A valine at the end of a helix lay at the heart of this site, with small and aliphatic side chains beside it and charged residues around the rim. It belonged to the target, an HTH LytTR-type domain-containing protein from Lactiplantibacillus pentosus, and the binder was a nanobody.

Target sequence: MKNSVDGGKSMKFDVCICSEDFASGECFCQKFNGGPELSLVKRVCHLSSLKRVARYLTQKPNYQVYFVVFAHWDTYALKVCRLIRAVDKFAVISLVTTQPVNAMAIIQSRVYPLNTYSIGDSDLNRRIVTDLKASLRLPMIGSSQKNGGWFFFENKSISLQLPLLDVNYFQTADEPHKIDVVTNFSKRTVTAKLSEIVVANPSFIRVHRSFVVNVPNIEVMDRSLQMLMMNNGDQIPVARRMMAEVGARIRSFNAGEGGVIGVQ

Starting nanobody: QVQLQESGGGLVQAGGSLRLSCAASGSTFSFSGMGWYRQAPGKQRELVAHSLGDEYPLYADSVKGRFTISRDNAKNTVYLQMNSLKPEDTAVYYCNAIRISPPRLRTDYWGQGTQVTVSS

In silico complex, binder last:
Amino acid sequence: MKNSVDGGKSMKFDVCICSEDFASGECFCQKFNGGPELSLVKRVCHLSSLKRVARYLTQKPNYQVYFVVFAHWDTYALKVCRLIRAVDKFAVISLVTTQPVNAMAIIQSRVYPLNTYSIGDSDLNRRIVTDLKASLRLPMIGSSQKNGGWFFFENKSISLQLPLLDVNYFQTADEPHKIDVVTNFSKRTVTAKLSEIVVANPSFIRVHRSFVVNVPNIEVMDRSLQMLMMNNGDQIPVARRMMAEVGARIRSFNAGEGGVIGVQ
Amino acid sequence: QVQLQESGGGLVQAGGSLRLSCAASGSTFSFSGMGWYRQAPGKQRELVAHSLGDEYPLYADSVKGRFTISRDNAKNTVYLQMNSLKPEDTAVYYCNAIRISPPRLRTDYWGQGTQVTVSS
Repeated sequence: MKNSVDGGKSMKFDVCICSEDFASGECFCQKFNGGPELSLVKRVCHLSSLKRVARYLTQKPNYQVYFVVFAHWDTYALKVCRLIRAVDKFAVISLVTTQPVNAMAIIQSRVYPLNTYSIGDSDLNRRIVTDLKASLRLPMIGSSQKNGGWFFFENKSISLQLPLLDVNYFQTADEPHKIDVVTNFSKRTVTAKLSEIVVANPSFIRVHRSFVVNVPNIEVMDRSLQMLMMNNGDQIPVARRMMAEVGARIRSFNAGEGGVIGVQ
Repeated sequence: QVQLQESGGGLVQAGGSLRLSCAASGSTFSFSGMGWYRQAPGKQRELVAHSLGDEYPLYADSVKGRFTISRDNAKNTVYLQMNSLKPEDTAVYYCNAIRISPPRLRTDYWGQGTQVTVSS
């Protein structure tokens, strides 16, 4: 019987259980040893205080998922989630409640958990595994790309390390010998050439003498205006001679051929 | 290349104060944390203080209440104010900066160290 789920074979991760109440944390830890659905887990560690979480974050390992187990959101759990998020913007945080909680308070906290579960849910393990497998397929966590969904670039002046799916485009800057790196969240000016950038990742295409775009982040191509709308809302001109190639690259990406989505 | 440069070490009498600084250069990204470790002769390197994100200063028990860590993220610089110094604080102090990247790739950067000597 073959496993039909294409869930990133050979990728295993550490699980950190963050729970102020030791008994609740240990009860939840035991669920990770209970079945074949959790074969993705390499190691489980239990962190029972904010200080222990902080020390762990100063010391810590690759491929880590956090479960925050709590009865009350407003003290330990919120502080732990904020600390993890402040240190690791890409952390996968899942919430496990032992009591009813105000879901709006969680949403408004902006800790952006993967999901919130009740420890008493009858299908908890399957739902956790489903969500983690989906998360591992996202370019930030489960990408099959060479660098795990990261764009790395280095020259004499800079080292650039960015989540590939956050990168929208690069443009020539006002200052000579500099380019702007435009992501979902920021615009930063660095010393580099567009010619160096366009060859640094196969998902990049030079669409204009002043622009290199990341194909997966093209939201709309307007052929009549010869413009792209990027996922961050910015509009990027396309040189007339590039229109056919850009269209082909978008179609290839949408068909799952040669895109950022890996070979899993 | 990221480089960390410490400054502010030296010789001070017990009860005195020093302020260490560590500036990071060569980075276009924010660090997940910056902080200080120390190593006395014949001992293993130990955590002194770490500033994790903007949310949590972490201190070793032996320096809590006497040392204060702070960051200036605009300058990529971390500071350690060391008050009420004791001879047992004598060590080489190393700056550390942490980057955590997806898929949780951890990279540590270290300075070359600065000597702090506390005379009795």

All structures and binding effects here were computed, and none was tested by experiment. Residues were numbered sequentially along each chain, without an antibody numbering scheme.

That valine, target V87, met binder S32 from CDR1 and L52 from CDR2. Binder Y56 lay against target L50, A54 and L83, while CDR3 reached the neighboring loops. Each round mutated the best design so far, called the reference.

Round 1 introduced E55I/I100V/S101P, after which the predicted affinity was higher. In CDR2, E55 had touched only target A86, whereas isoleucine also reached R82 and L83, plausibly suiting their nonpolar surfaces better than a carboxylate. In CDR3, V100 still met target D88, and P101 gave up a faint contact with target Q161. The pose shifted, bringing binder R104 onto target F90. No mutation could be credited alone, and all three were carried forward.

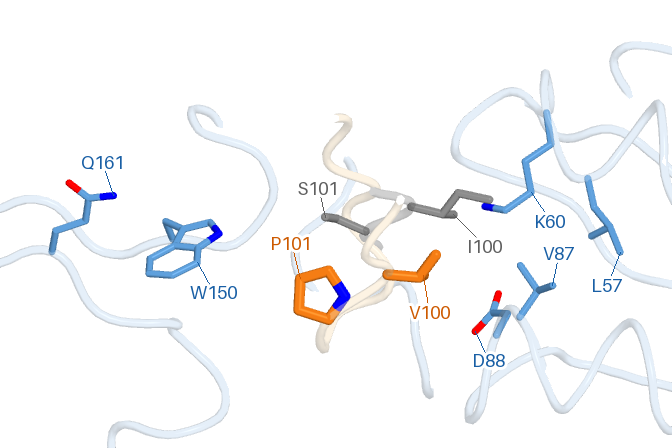
I100V/S101P near target V87, D88 and Q161, with old side chains gray, new ones orange and target residues blue. The close-ups each come from a single predicted structure, whose polar contacts are dashed; the text goes by what most predictions agree on, which may be fewer bonds.

In round 2, the modeled affinity conferred by I98F/T107V exceeded that of the reference. Binder I98 had only grazed target L57 and T58, but the larger phenylalanine rested on target V87, perhaps burying more nonpolar surface. Binder position 107 made no lasting contact either way, and the backbone of R106 gained a hydrogen bond to target N62. Both CDR3 mutations were kept.

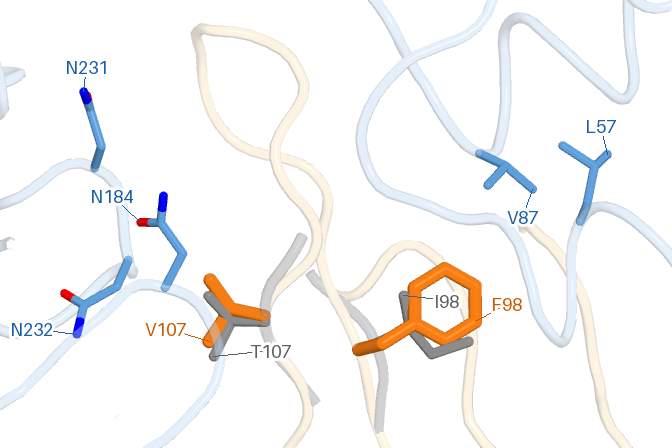
I98F/T107V near target L57, V87 and N184, with the old binder superposed on the new pose.

With L52I/I55V/P103D in round 3, the predicted association deteriorated. Binder residue 52 moved from target A54, T58 and V87 to L57 and L83, while binder residue 55 left target A86 and gained K79 and R82. Binder residue 103 stayed marginal. In the shifted pose, binder S32 lost target V87 and binder V100 lost target D88, suggesting that even conservative aliphatic swaps could unseat neighboring loops. The reference stood.

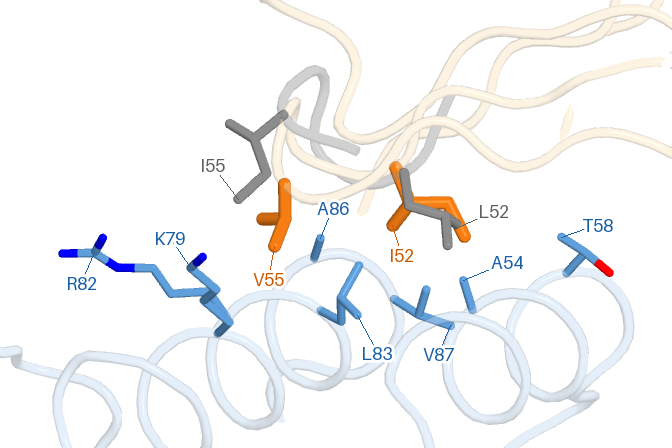
L52I/I55V beside target A54, L83, A86 and V87.

For round 4, the model said G53W weakened the interface. This CDR2 glycine had skimmed target A86 and V87, and tryptophan lay against A86 and hydrogen-bonded to its backbone. Binder L52 and F98 gained contacts as the pose moved, but I55 lost target A86. The ring seemed to displace its neighbor, and the mutation was dropped.

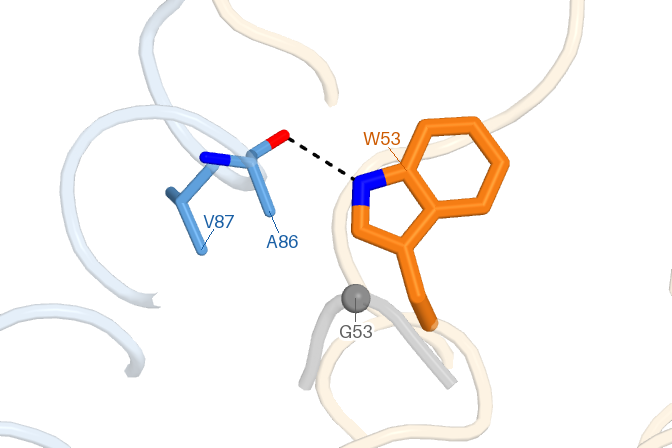
G53W beside target A86 and V87, with the old binder superposed on the new pose.

Round 5 compared R106S with the reference, and neither was predicted to be the better binder. Serine lost the arginine's hydrogen bonds to the backbone of target L57 and T58 but kept the main-chain bond to target N62. The pose adjusted so that binder N96, F98, S106 and D108 engaged target K60, which may have offset the loss. Arginine was retained.

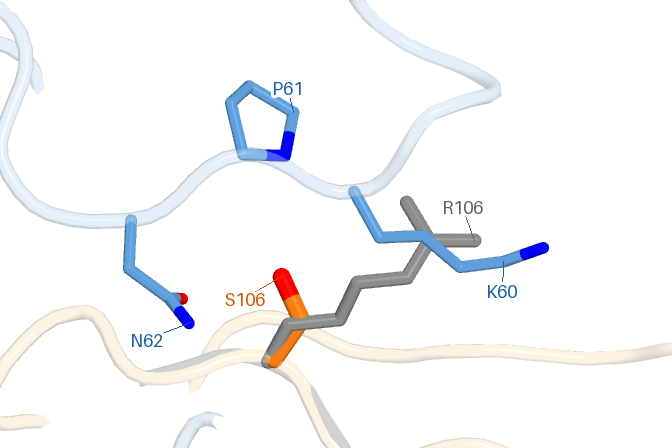
R106S beside target K60, P61 and N62, with the old binder superposed on the new pose.

After T28S in round 6, the computed affinity was about the same. Neither side chain at this CDR1 position held a contact with the target, so removing a methyl group presumably mattered little. The reference was unchanged.

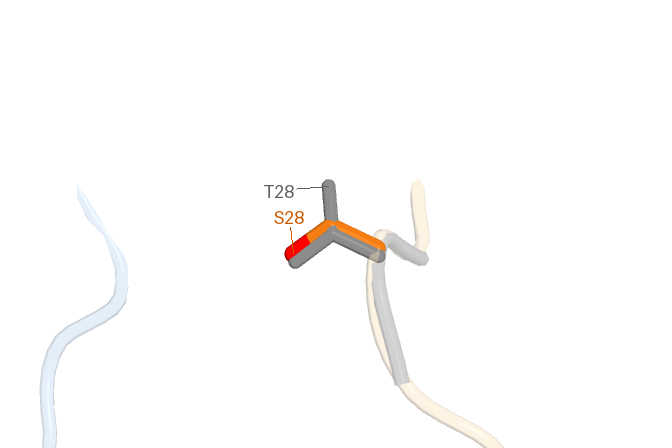
T28S, with the old binder superposed on the new pose and no target residue close enough to draw.

In round 7, the predicted affinity conferred by S32L/L105K trailed far behind that of the reference. Binder S32 had nestled against target V87 and hydrogen-bonded to its backbone, while binder L105 had leaned on target N62 and Y63. The variant could not be placed reliably, so crowding by leucine and an unwelcome lysine charge remained conjectures. Both were discarded.

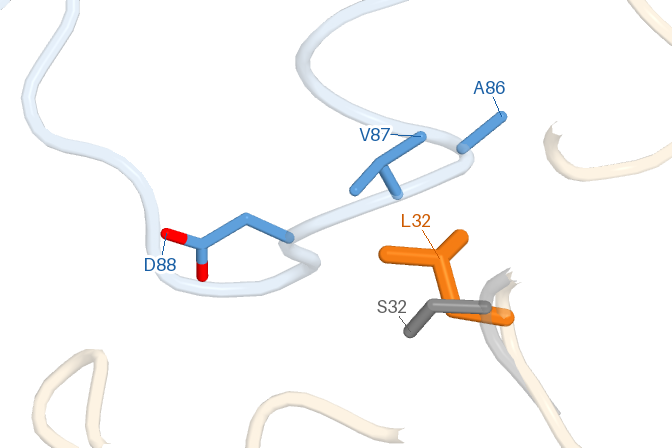
S32L near target A86, V87 and D88, with the variant superposed on the earlier pose.

With Y56M/R104I in round 8, the modeled association deteriorated sharply. The binder's tyrosine had covered the nonpolar patch of target L50, A54 and L83, and its arginine had lain along target D88 and F90. No trustworthy pose emerged. Losing either the broad ring or the positive charge near an aspartate could have been responsible, and the pair was rejected.

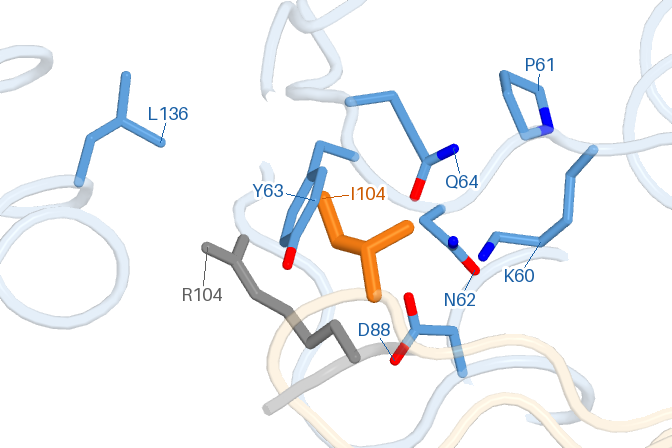
R104I near target Y63, Q64 and D88, with the variant superposed on the earlier pose.

In round 9, the model said L58F left the interface about as strong as before. Phenylalanine in CDR2 met the same target residues as leucine, K51, A54 and R55, while a shift brought binder L52 onto target L57. This helix face apparently accepted either hydrophobic shape, and leucine stayed.

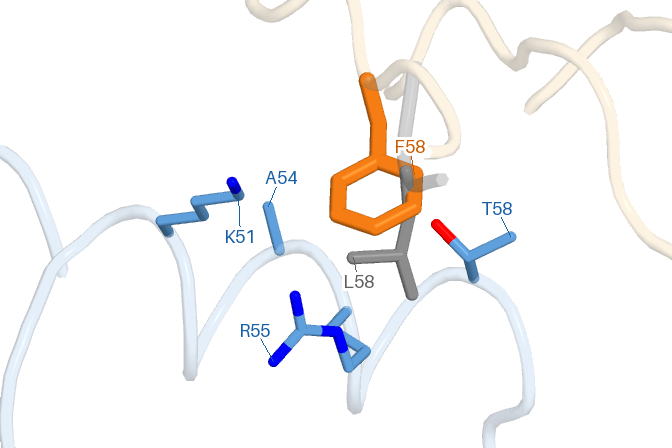
L58F against target K51, A54 and R55.

Between the reference and the S32N variant of round 10, the better predicted binder was the reference, which was kept. Asparagine still touched target V87, but the hydrogen bond to its backbone vanished and the pose moved. The longer amide probably fitted poorly where a small hydroxyl had sat.

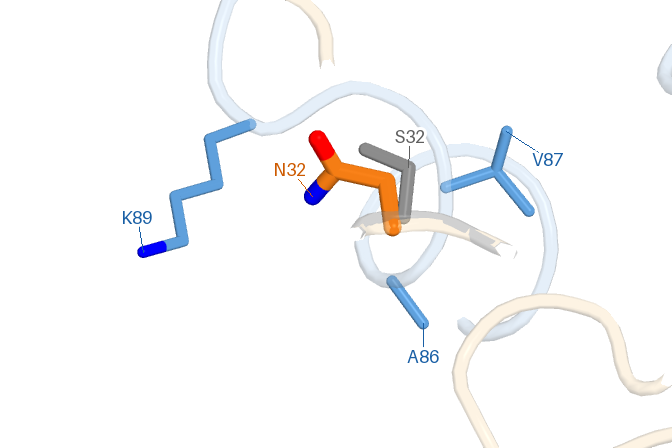
S32N near target A86, V87 and K89, with the old binder superposed on the new pose.

After S32G/Y109W in round 11, the expected affinity was essentially unchanged. Glycine lost the hydrogen bond and merely brushed target A86 and V87, and binder position 109 had no stable contact before or after. Taken with the leucine and asparagine variants, this suggested that smallness at binder position 32 mattered more than the bond. Neither mutation was adopted.

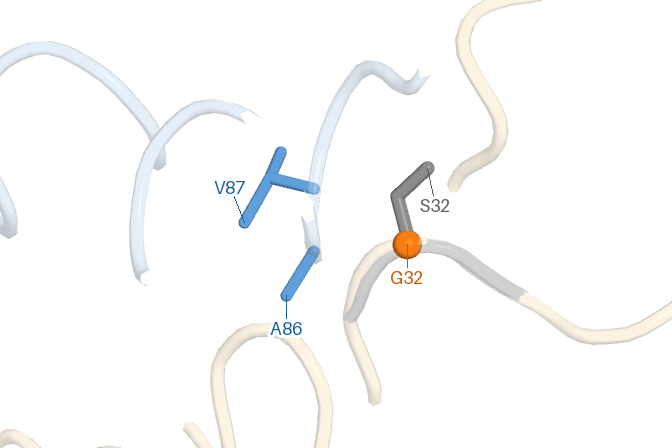
S32G beside target A86 and V87, with the old binder superposed on the new pose.

In round 12, the computed affinity conferred by P102G surpassed that of the reference. Glycine largely surrendered the proline's contact with target F90, but binder P103 took it over. Binder R104 moved from target F90 to Y63, and binder L105 released target N62 and Y63. A more flexible backbone may have let CDR3 settle more comfortably, and this variant became the reference.

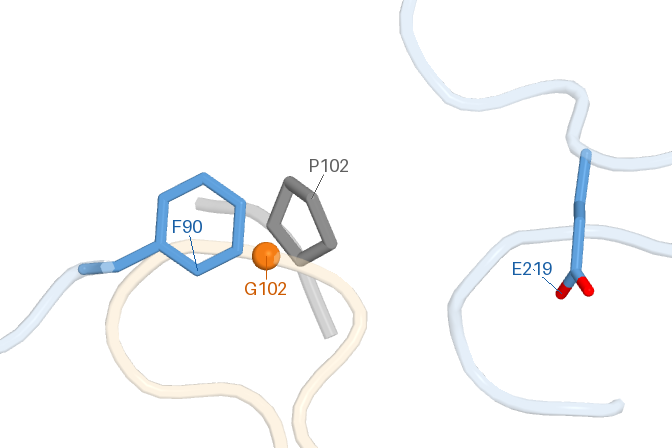
P102G near target F90 and E219.

With Y56R/L105A in round 13, the predicted association became far poorer. Arginine held none of the tyrosine's contacts with target L50, A54 and L83, and binder I55 slipped off target A86. Binder L105 had already been free of the target, and alanine only grazed target N184. Replacing an aromatic ring with a charge over a nonpolar patch was thus the likelier cause, and both mutations were dropped.

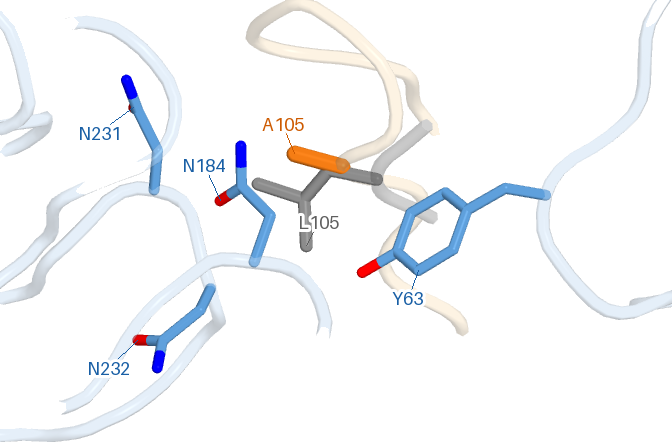
L105A near target Y63 and N184.

For round 14, the model said G53Y/R106D greatly weakened the interface. Binder G53 had sat close to target A86 and V87, and binder R106 had hydrogen-bonded to the backbone of target L57, T58 and Q59. Tyrosine may have crowded the helix, and aspartate could not donate such bonds, but there was no dependable pose to support either explanation. The reference remained.

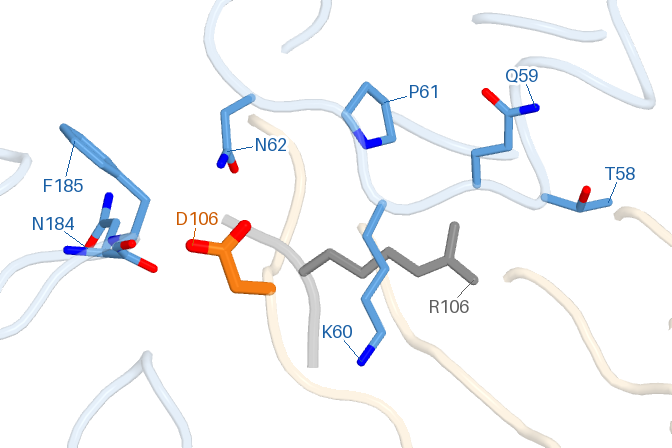
R106D near target T58, Q59 and K60, with the variant superposed on the earlier pose.

Round 15 set G53L against the reference, and the reference was the better modeled binder. Leucine settled on target A86 and binder I55 lost that contact, despite gains by binder L52, L58 and F98. This echoed the tryptophan result and suggested that binder positions 53 and 55 competed for one surface. Glycine was retained.

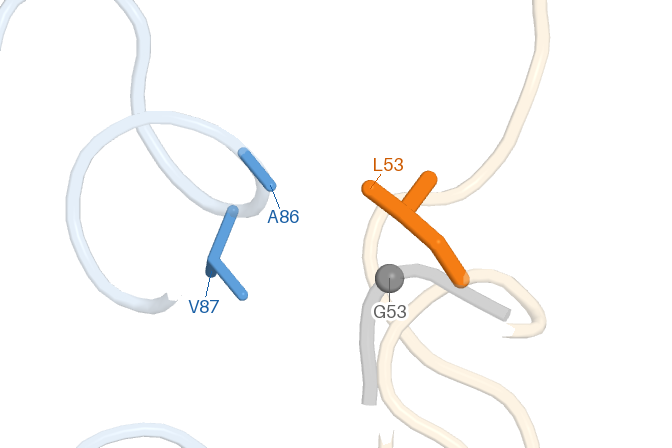
G53L beside target A86 and V87.

After I55M/L58I/F98N in round 16, the predicted affinity was much lower. Binder residue 55 exchanged target L83 and A86 for R82, binder residue 58 lost target K51, and the polar N98 no longer reached target V87. The shifted pose brought binder P101 onto target N231, which apparently did not repay the lost hydrophobic packing. The cost could not be assigned to one mutation, and none was kept.

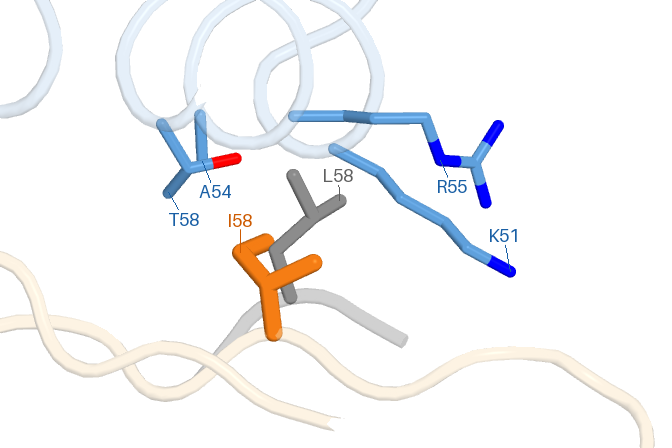
L58I against target K51, A54 and R55.

The best design came from round 12 and carried E55I/I98F/I100V/S101P/P102G/T107V. It was predicted to bind far better than the start, with a confidently modeled interface.

Final nanobody: QVQLQESGGGLVQAGGSLRLSCAASGSTFSFSGMGWYRQAPGKQRELVAHSLGDIYPLYADSVKGRFTISRDNAKNTVYLQMNSLKPEDTAVYYCNAFRVPGPRLRVDYWGQGTQVTVSS

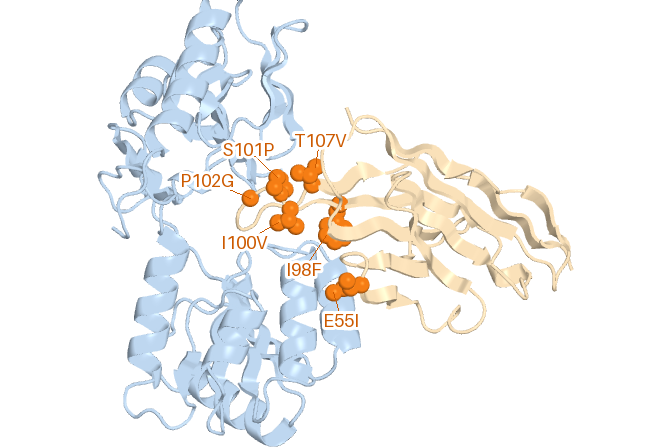
The whole final complex, with the target pale blue, the binder pale orange and side chains that differ from the start as orange spheres.

Overall, the predictions favored hydrophobic cover for the target's helices: binder L52 and F98 on target V87, binder I55 on target L83 and A86, and an aromatic Y56 over target L50, A54 and L83. Binder position 58 accepted leucine or phenylalanine, near the salt bridge from binder D61 to target K51. Toward the target's loops, they favored a flexible glycine at binder position 102 and allowed arginine or serine at 106. They disfavored bulk at binder position 53 and the side chains larger than serine at 32. On the less direct evidence of combined mutations, they also argued against replacing binder Y56, reshaping L52 and I55, a polar residue at 98 and an acidic one at 106.